# Fitting a helical minibinder to ribosome-binding factor A

A binder for this site on bacterial ribosome-binding factor A has to cover a surface of mixed chemistry. Leucine and isoleucine side chains run along a helix, aromatic rings project from nearby loops, and charged and hydroxyl-bearing residues lie among them. The problem is to bury the nonpolar groups while leaving the polar ones access to a partner or to water.

Target sequence: MANTLRVEKITAEILRALSEILRTEVHDLRVAEHFGSITRVDLTRDLRHATVYISVFGDQESQKAFMDGLASARGFIRSELGRRVRLRHIPDLHFKLDLSLEKGAQVISLIENLRSQGQL

Starting binder sequence: SLSRREIRRAVARILLRLFDFFERNYYNLVEGVRSGQISPEKARPIFEWFLDIFRRLEELLASLGVYVKFQQ

Backbone model:
Amino acid sequence: MANTLRVEKITAEILRALSEILRTEVHDLRVAEHFGSITRVDLTRDLRHATVYISVFGDQESQKAFMDGLASARGFIRSELGRRVRLRHIPDLHFKLDLSLEKGAQVISLIENLRSQGQL
Amino acid sequence: SLSRREIRRAVARILLRLFDFFERNYYNLVEGVRSGQISPEKARPIFEWFLDIFRRLEELLASLGVYVKFQQ
């Protein structure tokens, strides 16, 4: 099990490498024709699993298309990661949609409603 | 229990964090257009959405005495 500092270093390398792979190597049109960026990578302490959070700009259809394209390319992306980052074990990749933009907008609306009701 | 002053301060802090978050994502979109990853036509409604978000955040923060300005 790796210490916290080592996990953070590997996580940063994975994030950088995956961002480059998405930009330059994934040619599935569902990915290439939409804009998505990696917002966070959570790597388990045993280094075997990486959860990759993706923010995709656009409506729900664009988000689904992008994530479907990533799921289809998962094996290729993992293979490319292994070629770019020197790891004893290449982690399994788990892509998750980051809905923080939508949730942030919902929080703004909630606060607007509270203000309009005189509760702030 | 929290006082009204403490609640307003906590809300302002949340809004400032949201401002930073949306600002970072806005500049990521700008770079996506510049690099050719997304066409300007597809990006336009997303830019409009961000600008609406910033206007709303500025208004809320101003009502709490915090003055910030989004710079394009």

The 72-residue binder met the target with two helices and the loop between them. Each variant was made from the running best and compared with it. All structures and effects described here were computed by a structure prediction model, not measured.

## The two helices against the target helix

The first variant combined Leu15→Thr and Phe21→Leu in the binder's first helix. Leu15 had rested against target Ile111, and Phe21 against target Ser100 and Leu101. The pair was predicted to be beneficial and became the running best. Leu21 kept the same neighbors, Thr15 only grazed Ile111, and binder Phe50 lost contact with Leu101. These contacts did not explain the gain.

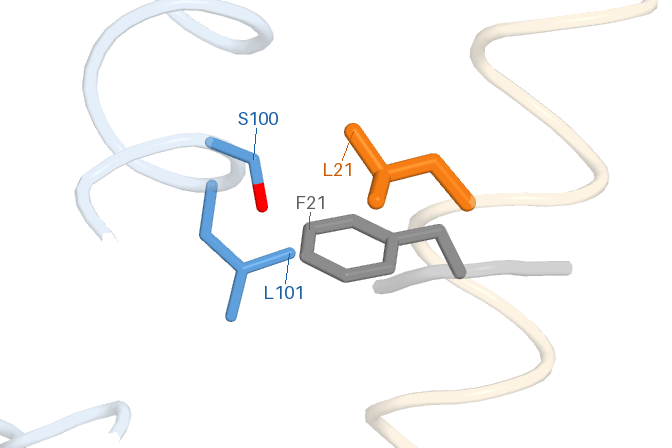
Phe21→Leu beside target Ser100 and Leu101, with the old side chain in gray, the new one in orange and target residues in blue. In every panel, a dashed line is a polar contact in that particular model; the text goes by what most predictions agree on, which may be fewer bonds.

In the second helix, Phe50→Leu was paired with Arg56→Asn. Phe50 now lay against target Phe57, while Arg56 touched target Ile108, hydrogen-bonded to Ser109 and formed a salt bridge with Glu112. The result was a large predicted loss, and the variant was discarded. The binder shifted, leaving Leu50 in marginal contact with target Leu101 and Asn56 with Ile108. Either smaller side chain could have loosened the helix's seating.

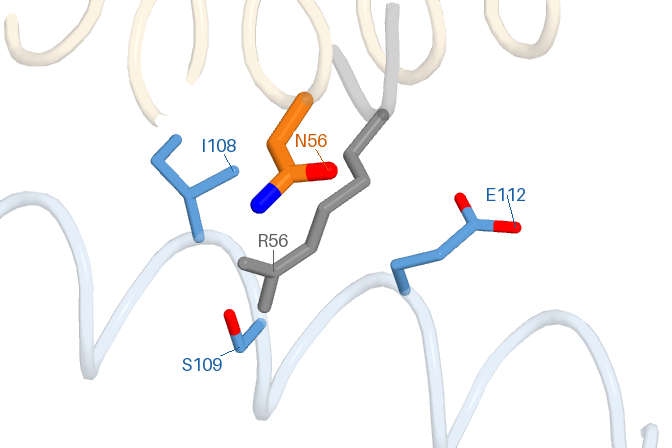
Arg56→Asn with target Ile108, Ser109 and Glu112.

Asn25→Met and Leu60→Arg altered both helices. Asn25 had touched target Leu101, and Leu60 had covered target Ile111 and Glu112. This variant was a far poorer predicted binder and was dropped. The model could not place it reliably, so its contacts were unknown. A charge beside Ile111 was one plausible cost, although Met25 could also have contributed.

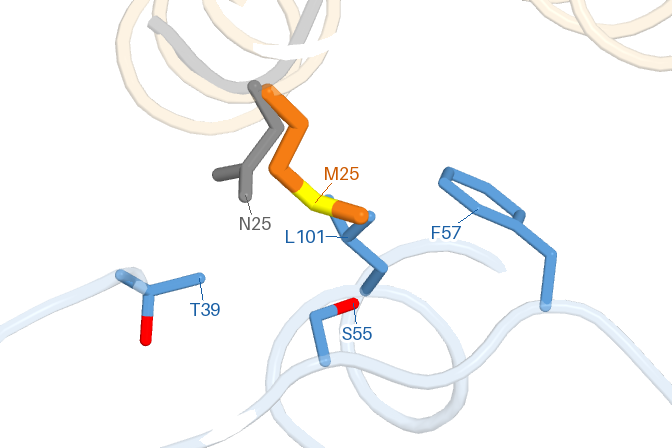
Asn25→Met, overlaid on the earlier design's pose, with target Thr39, Ser55, Phe57 and Leu101.

Phe22→Tyr added a hydroxyl to a binder ring that lay across target Leu101, Gly104, Ala105 and Ile108. The substitution was predicted to be neutral and was not kept. Tyr22 preserved most of that packing and hydrogen-bonded to the backbone of Leu101 and Ala105. The new bonds may only have repaid the cost of taking the hydroxyl out of water.

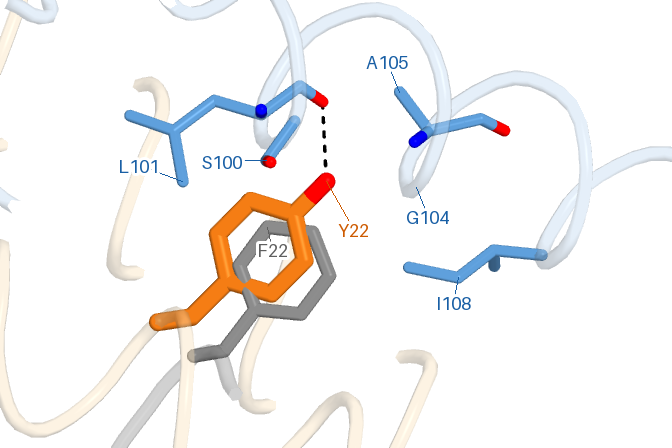
Phe22→Tyr among target Ser100, Leu101, Gly104, Ala105 and Ile108.

## The connecting loop and the second helix

Ile38→Pro changed a binder loop residue that touched target Phe35. Predicted affinity was essentially unchanged, and the running best stood. Pro38 still met Phe35, as binder Ile46 now did too, suggesting that proline's nonpolar ring was an adequate replacement.

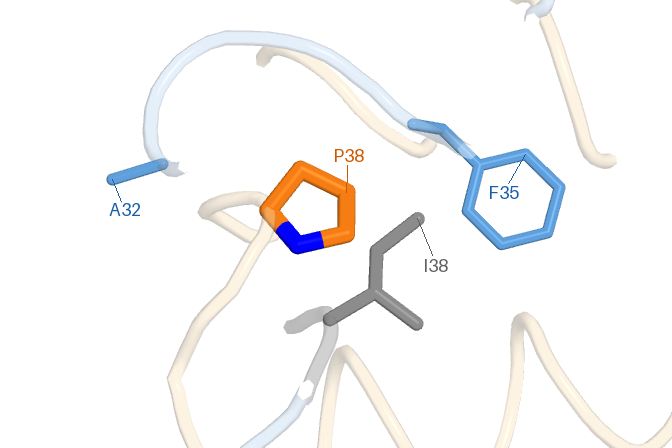
Ile38→Pro near target Ala32 and Phe35.

Arg56→Glu reversed the charge of the binder residue that contacted target Ile108, Ser109 and Glu112. The effect was predicted to be neutral, and arginine was retained. Glu56 still lay against Ile108, but the hydrogen bond and salt bridge were gone and its negative charge sat close to Glu112. The salt bridge therefore appeared dispensable, perhaps because water competes well for exposed charges.

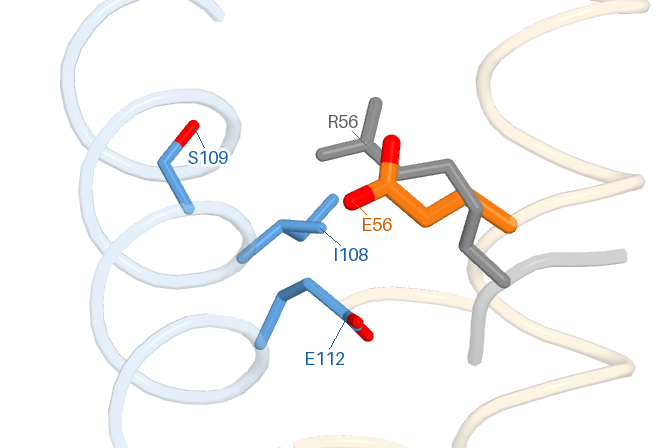
Arg56→Glu with target Ile108, Ser109 and Glu112.

Phe22→Glu and Leu60→Lys put charges in place of the binder's ring over target Gly104 and its leucine against target Ile111 and Glu112. They were predicted to be strongly deleterious and were rejected. No dependable binding geometry emerged. Burying charges against nonpolar surface is costly, which was the likely cause, but the two substitutions could not be separated.

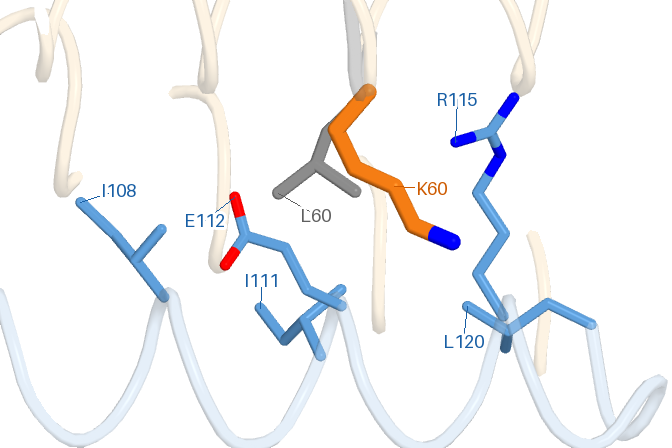
Leu60→Lys, overlaid on the earlier design's pose, with target Ile108, Ile111, Glu112, Arg115 and Leu120.

Phe50→Met, made alone, replaced the binder ring that touched target Phe57. It was predicted to destabilize the complex greatly and was not adopted. Met50 found no consistent partner on the target. The first helix also changed its contacts, with binder Arg8 and Val11 leaving target Leu120. The rigid ring may have helped hold the helices in position, a role that would also fit the earlier loss with Leu50.

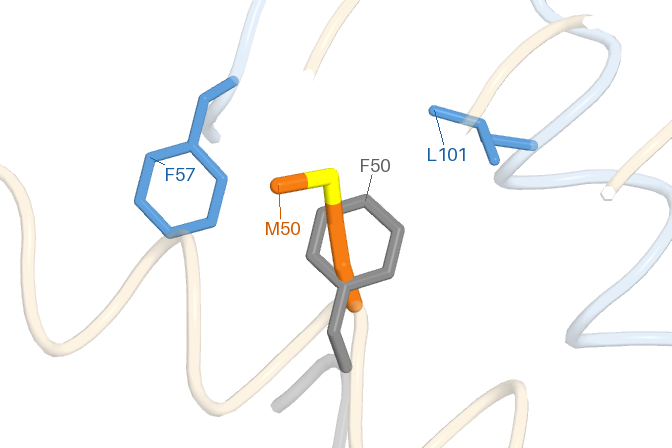
Phe50→Met near target Phe57 and Leu101.

The next variant carried Trp49→Val and Ser63→Arg. Trp49 had touched target Phe57, and Ser63 had hydrogen-bonded to target Arg115. Predicted affinity stayed about level, so neither was carried forward. Val49 still reached Phe57, and Arg63 lay against Arg115 despite their like charges, while binder Arg8 lost contact with target Leu120. Neither the large ring nor the hydrogen bond seemed essential here.

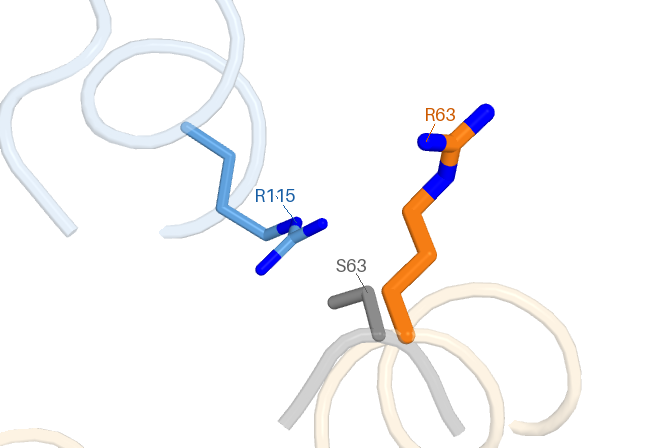
Ser63→Arg beside target Arg115.

## The strand edge and the target's tail

Asn28→Phe, in the first helix, was combined with Ile38→Lys in the loop. Asn28 had only brushed the target strand at Ser37 and Ile38, and the binder's own Ile38 had touched target Phe35. Predicted affinity was much lower, and the variant was set aside. Phe28 met target Ser19, Arg23 and Ser37, while Lys38 stayed on Phe35 and hydrogen-bonded to the backbone of target Val31, Ala32 and His34. The binder moved, however, and its Arg4, Arg8 and Val11 all lost target Leu120. New local contacts had apparently come at the expense of the overall fit.

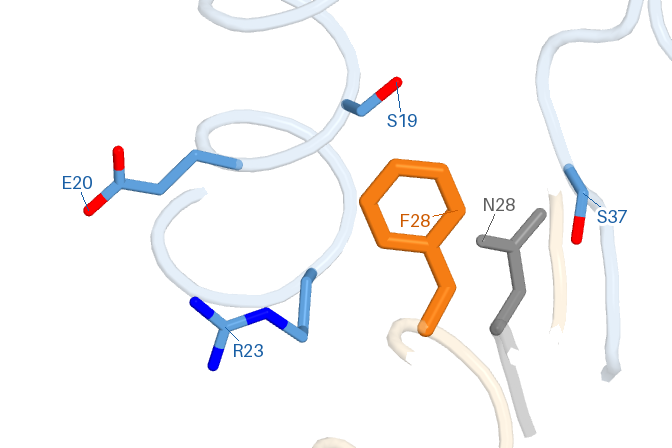
Asn28→Phe with target Ser19, Glu20, Arg23 and Ser37, the old binder overlaid on the new pose.

Val11→Ile enlarged a binder side chain that touched target Ile111 and Leu120. It brought no appreciable predicted gain or loss, and valine stayed. Ile11 had the same partners, so the added carbon seemed to fit without burying much more useful surface.

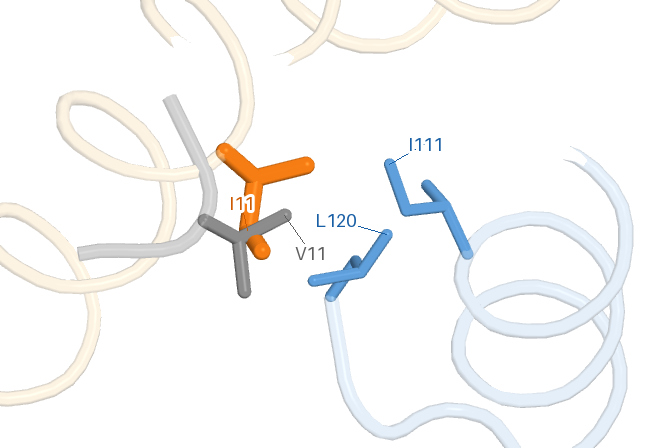
Val11→Ile against target Ile111 and Leu120.

Arg4→His changed the binder residue that hydrogen-bonded to the backbone of Leu120, the target's last residue. This too was predicted to be neutral and was not kept. His4 rested against Leu120 instead, and that contact may have compensated for the hydrogen bond.

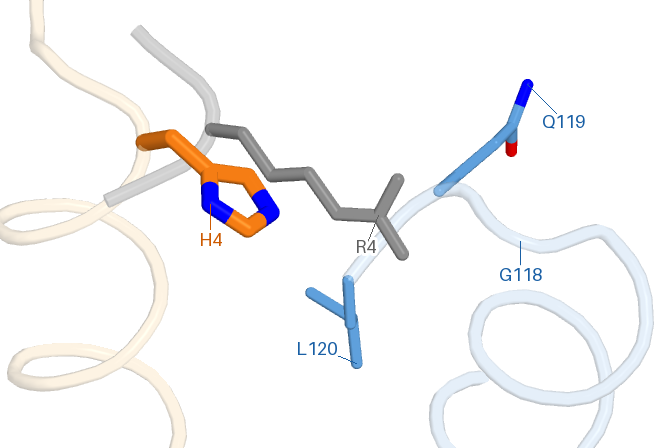
Arg4→His near target Gly118, Gln119 and Leu120.

Asn25→His was then tried together with Ile38→Pro. In the running best, Asn25 touched target Leu101 and binder Ile38 touched target Phe35. The combination was predicted to stabilize the complex and became the running best. His25 kept Leu101, reached target Ser37 and Thr39, and hydrogen-bonded to Ser37, whereas Pro38 only skimmed target Ala32 and His34. Binder Asn28 gained contacts with target Phe35 and Ser37, and binder Glu31 with target Arg23.

Since Pro38 alone had been neutral, histidine was the likelier source of the gain, although the two may have cooperated. Its flat, polar ring suited a spot where a leucine adjoins hydroxyl-bearing strand residues.

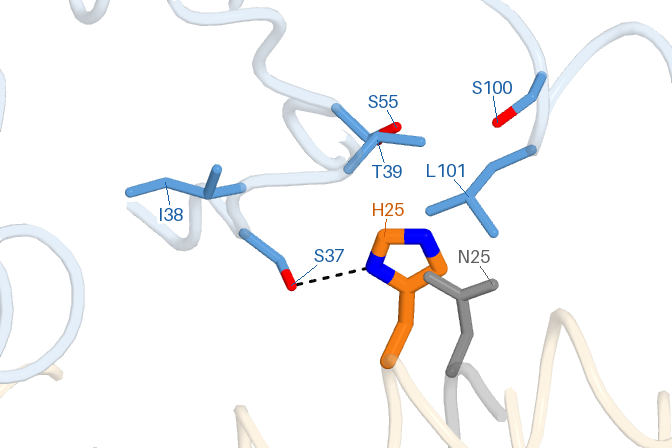
Asn25→His with target Ser37, Ile38, Thr39, Ser55, Ser100 and Leu101.

## The second helix and the ends of the interface

Arg56→Met and Leu60→Tyr changed neighboring turns of the second helix. Arg56 had engaged target Ile108, Ser109 and Glu112, and Leu60 target Ile111 and Glu112. A large predicted loss followed, and both were discarded. Met56 retained only Ile108, while Tyr60 touched Ile111 and target Arg115 but no longer Glu112. Given the earlier tolerance of Glu56, a poor fit of the bulky tyrosine was the more plausible cause, though it was not tested alone.

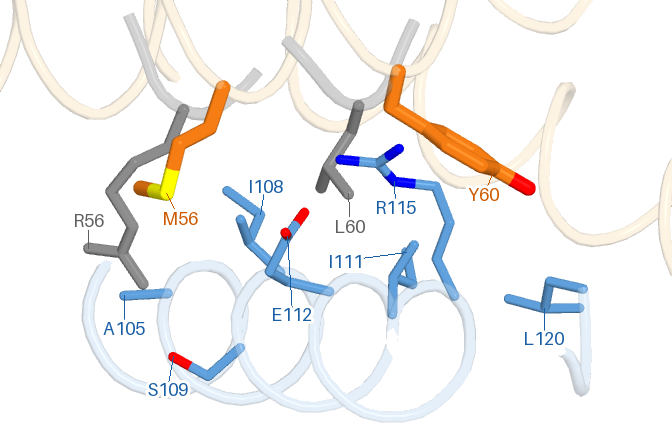
Leu60→Tyr and Arg56→Met along the target helix, including Ile108, Ile111, Glu112 and Arg115.

Lys42→Val and Glu59→Pro lay toward opposite ends of the same helix, where Lys42 touched target Glu33 and Glu59 just reached target Arg115. The variant was neither a better nor a poorer predicted binder, and the running best remained. Both new residues kept those contacts, although binder Asn28 lost target Phe35. The original charges seemed to contribute little. Proline usually strains a helix, but no net cost appeared here.

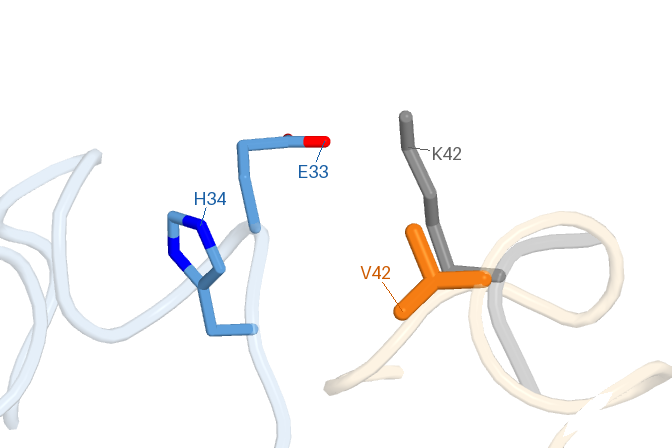
Lys42→Val beside target Glu33 and His34.

Arg4→Val and Arg8→Glu removed positive charge from the start of the first helix. Arg4 now hydrogen-bonded to the backbone of target Gly118, while Arg8 lay against target Leu120 and bonded to its backbone. The pair was predicted to be deleterious and was rejected. Neither replacement held a lasting contact with the target, and binder Gln37 lost a hydrogen bond to the backbone of target Leu22. Valine and glutamate side chains cannot ordinarily donate hydrogen bonds, so release of the target's tail was a reasonable explanation.

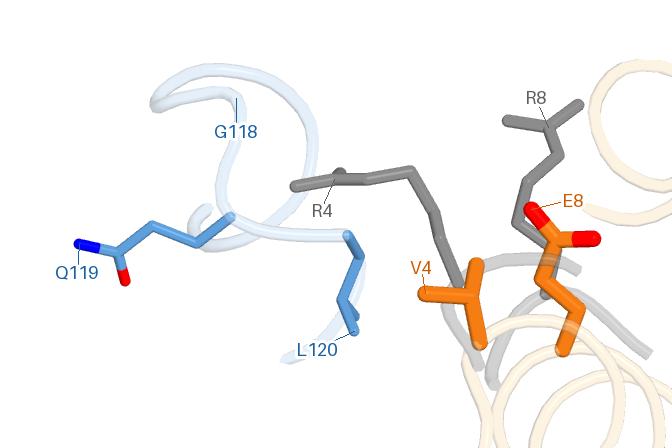
Arg4→Val and Arg8→Glu near target Gly118, Gln119 and Leu120.

Ser63→Gly removed the binder side chain that rested against target Arg115. Predicted affinity was lower, and serine stayed. Gly63 made only faint contact with Arg115, and farther away binder His25 lost its hydrogen bond to target Ser37, and binder Ser35 its contact with target Arg23. Because arginine had been tolerated here, the cost probably came from having no side chain or from glycine's tendency to loosen helices.

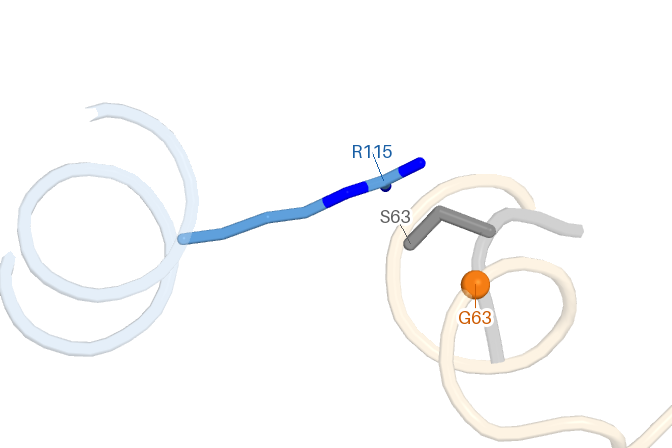
Ser63→Gly beside target Arg115.

## Around target Leu101

His25→Gln was combined with Phe50→Val. His25 had spanned target Ser37, Thr39 and Leu101, while Phe50 at this stage only lightly touched target Phe35. The variant was a poorer predicted binder and was dropped. Gln25 kept the hydrogen bond to Ser37 and the contact with Leu101 but lost Thr39, and Val50 had no stable target partner. The contacts gained earlier by binder Asn28 and Glu31 also disappeared. Loss of either ring could have been responsible.

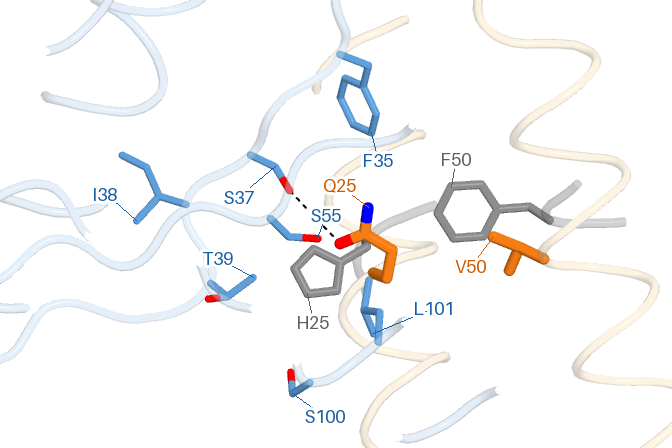
His25→Gln and Phe50→Val with target residues including Phe35, Ser37, Thr39 and Leu101.

Leu21→Phe restored the starting residue at a binder position facing target Ser100 and Leu101. It gave a predicted gain and became the running best. Phe21 had the same partners, but binder Trp49 now reached Leu101 and binder Ile53 reached target Ala105, while the binder's Ser35 and Gln37 lost contacts with target Arg23 and Leu22, respectively. The larger ring may have improved packing around Leu101. This also hinted that the first variant owed its gain to Thr15, although that substitution was never isolated and the background had since changed.

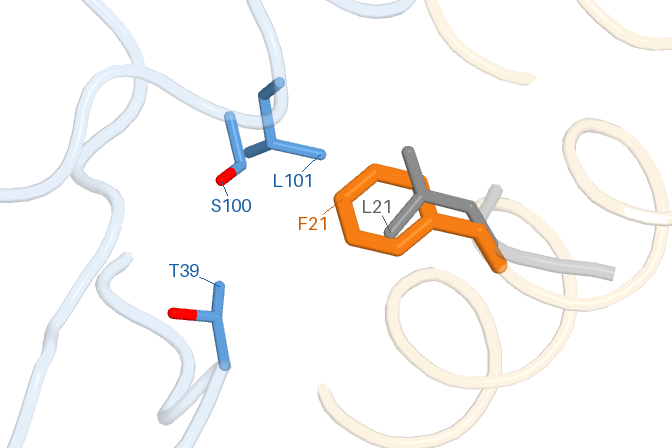
Leu21→Phe with target Thr39, Ser100 and Leu101.

## What the target asks of a binder

That last variant was the best overall. It differed from the start by Leu15→Thr, Asn25→His and Ile38→Pro, and it was a far better predicted binder, with a confidently modelled interface.

Final binder sequence: SLSRREIRRAVARITLRLFDFFERHYYNLVEGVRSGQPSPEKARPIFEWFLDIFRRLEELLASLGVYVKFQQ

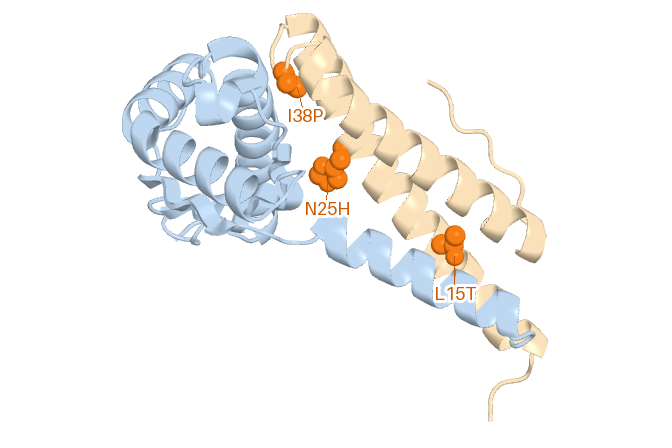
The final complex, with the target in pale blue, the binder in pale orange and side chains that differ from the start as orange spheres.

The predictions favored a nonpolar face along the target helix from Leu101 to Ile111, supplied by binder Val11, Leu18, Phe21, Phe22, Ile53, Leu57 and Leu60. Aromatic rings suited positions 21 and 22, and leucine suited position 60, where every replacement was part of a pair with a large predicted loss. Near target Phe35 and Phe57, they favored keeping binder Phe50, since all variants with an aliphatic residue there fared worse despite the ring's modest direct contact.

At the margins, the favored design used polar groups. Binder His25 linked target Leu101 to the strand at Ser37 and Thr39, supported by Asn28, and binder Arg4 and Arg8 held the target's tail. Position 63 appeared to need a side chain against target Arg115, whereas the charges at binder positions 42, 56 and 59 seemed to matter little.

The predictions argued against charges at binder positions 22 and 60, glycine at 63, losing both arginines at 4 and 8, and bulky or charged additions around 28 and 38 that gain local contacts while displacing the rest of the binder.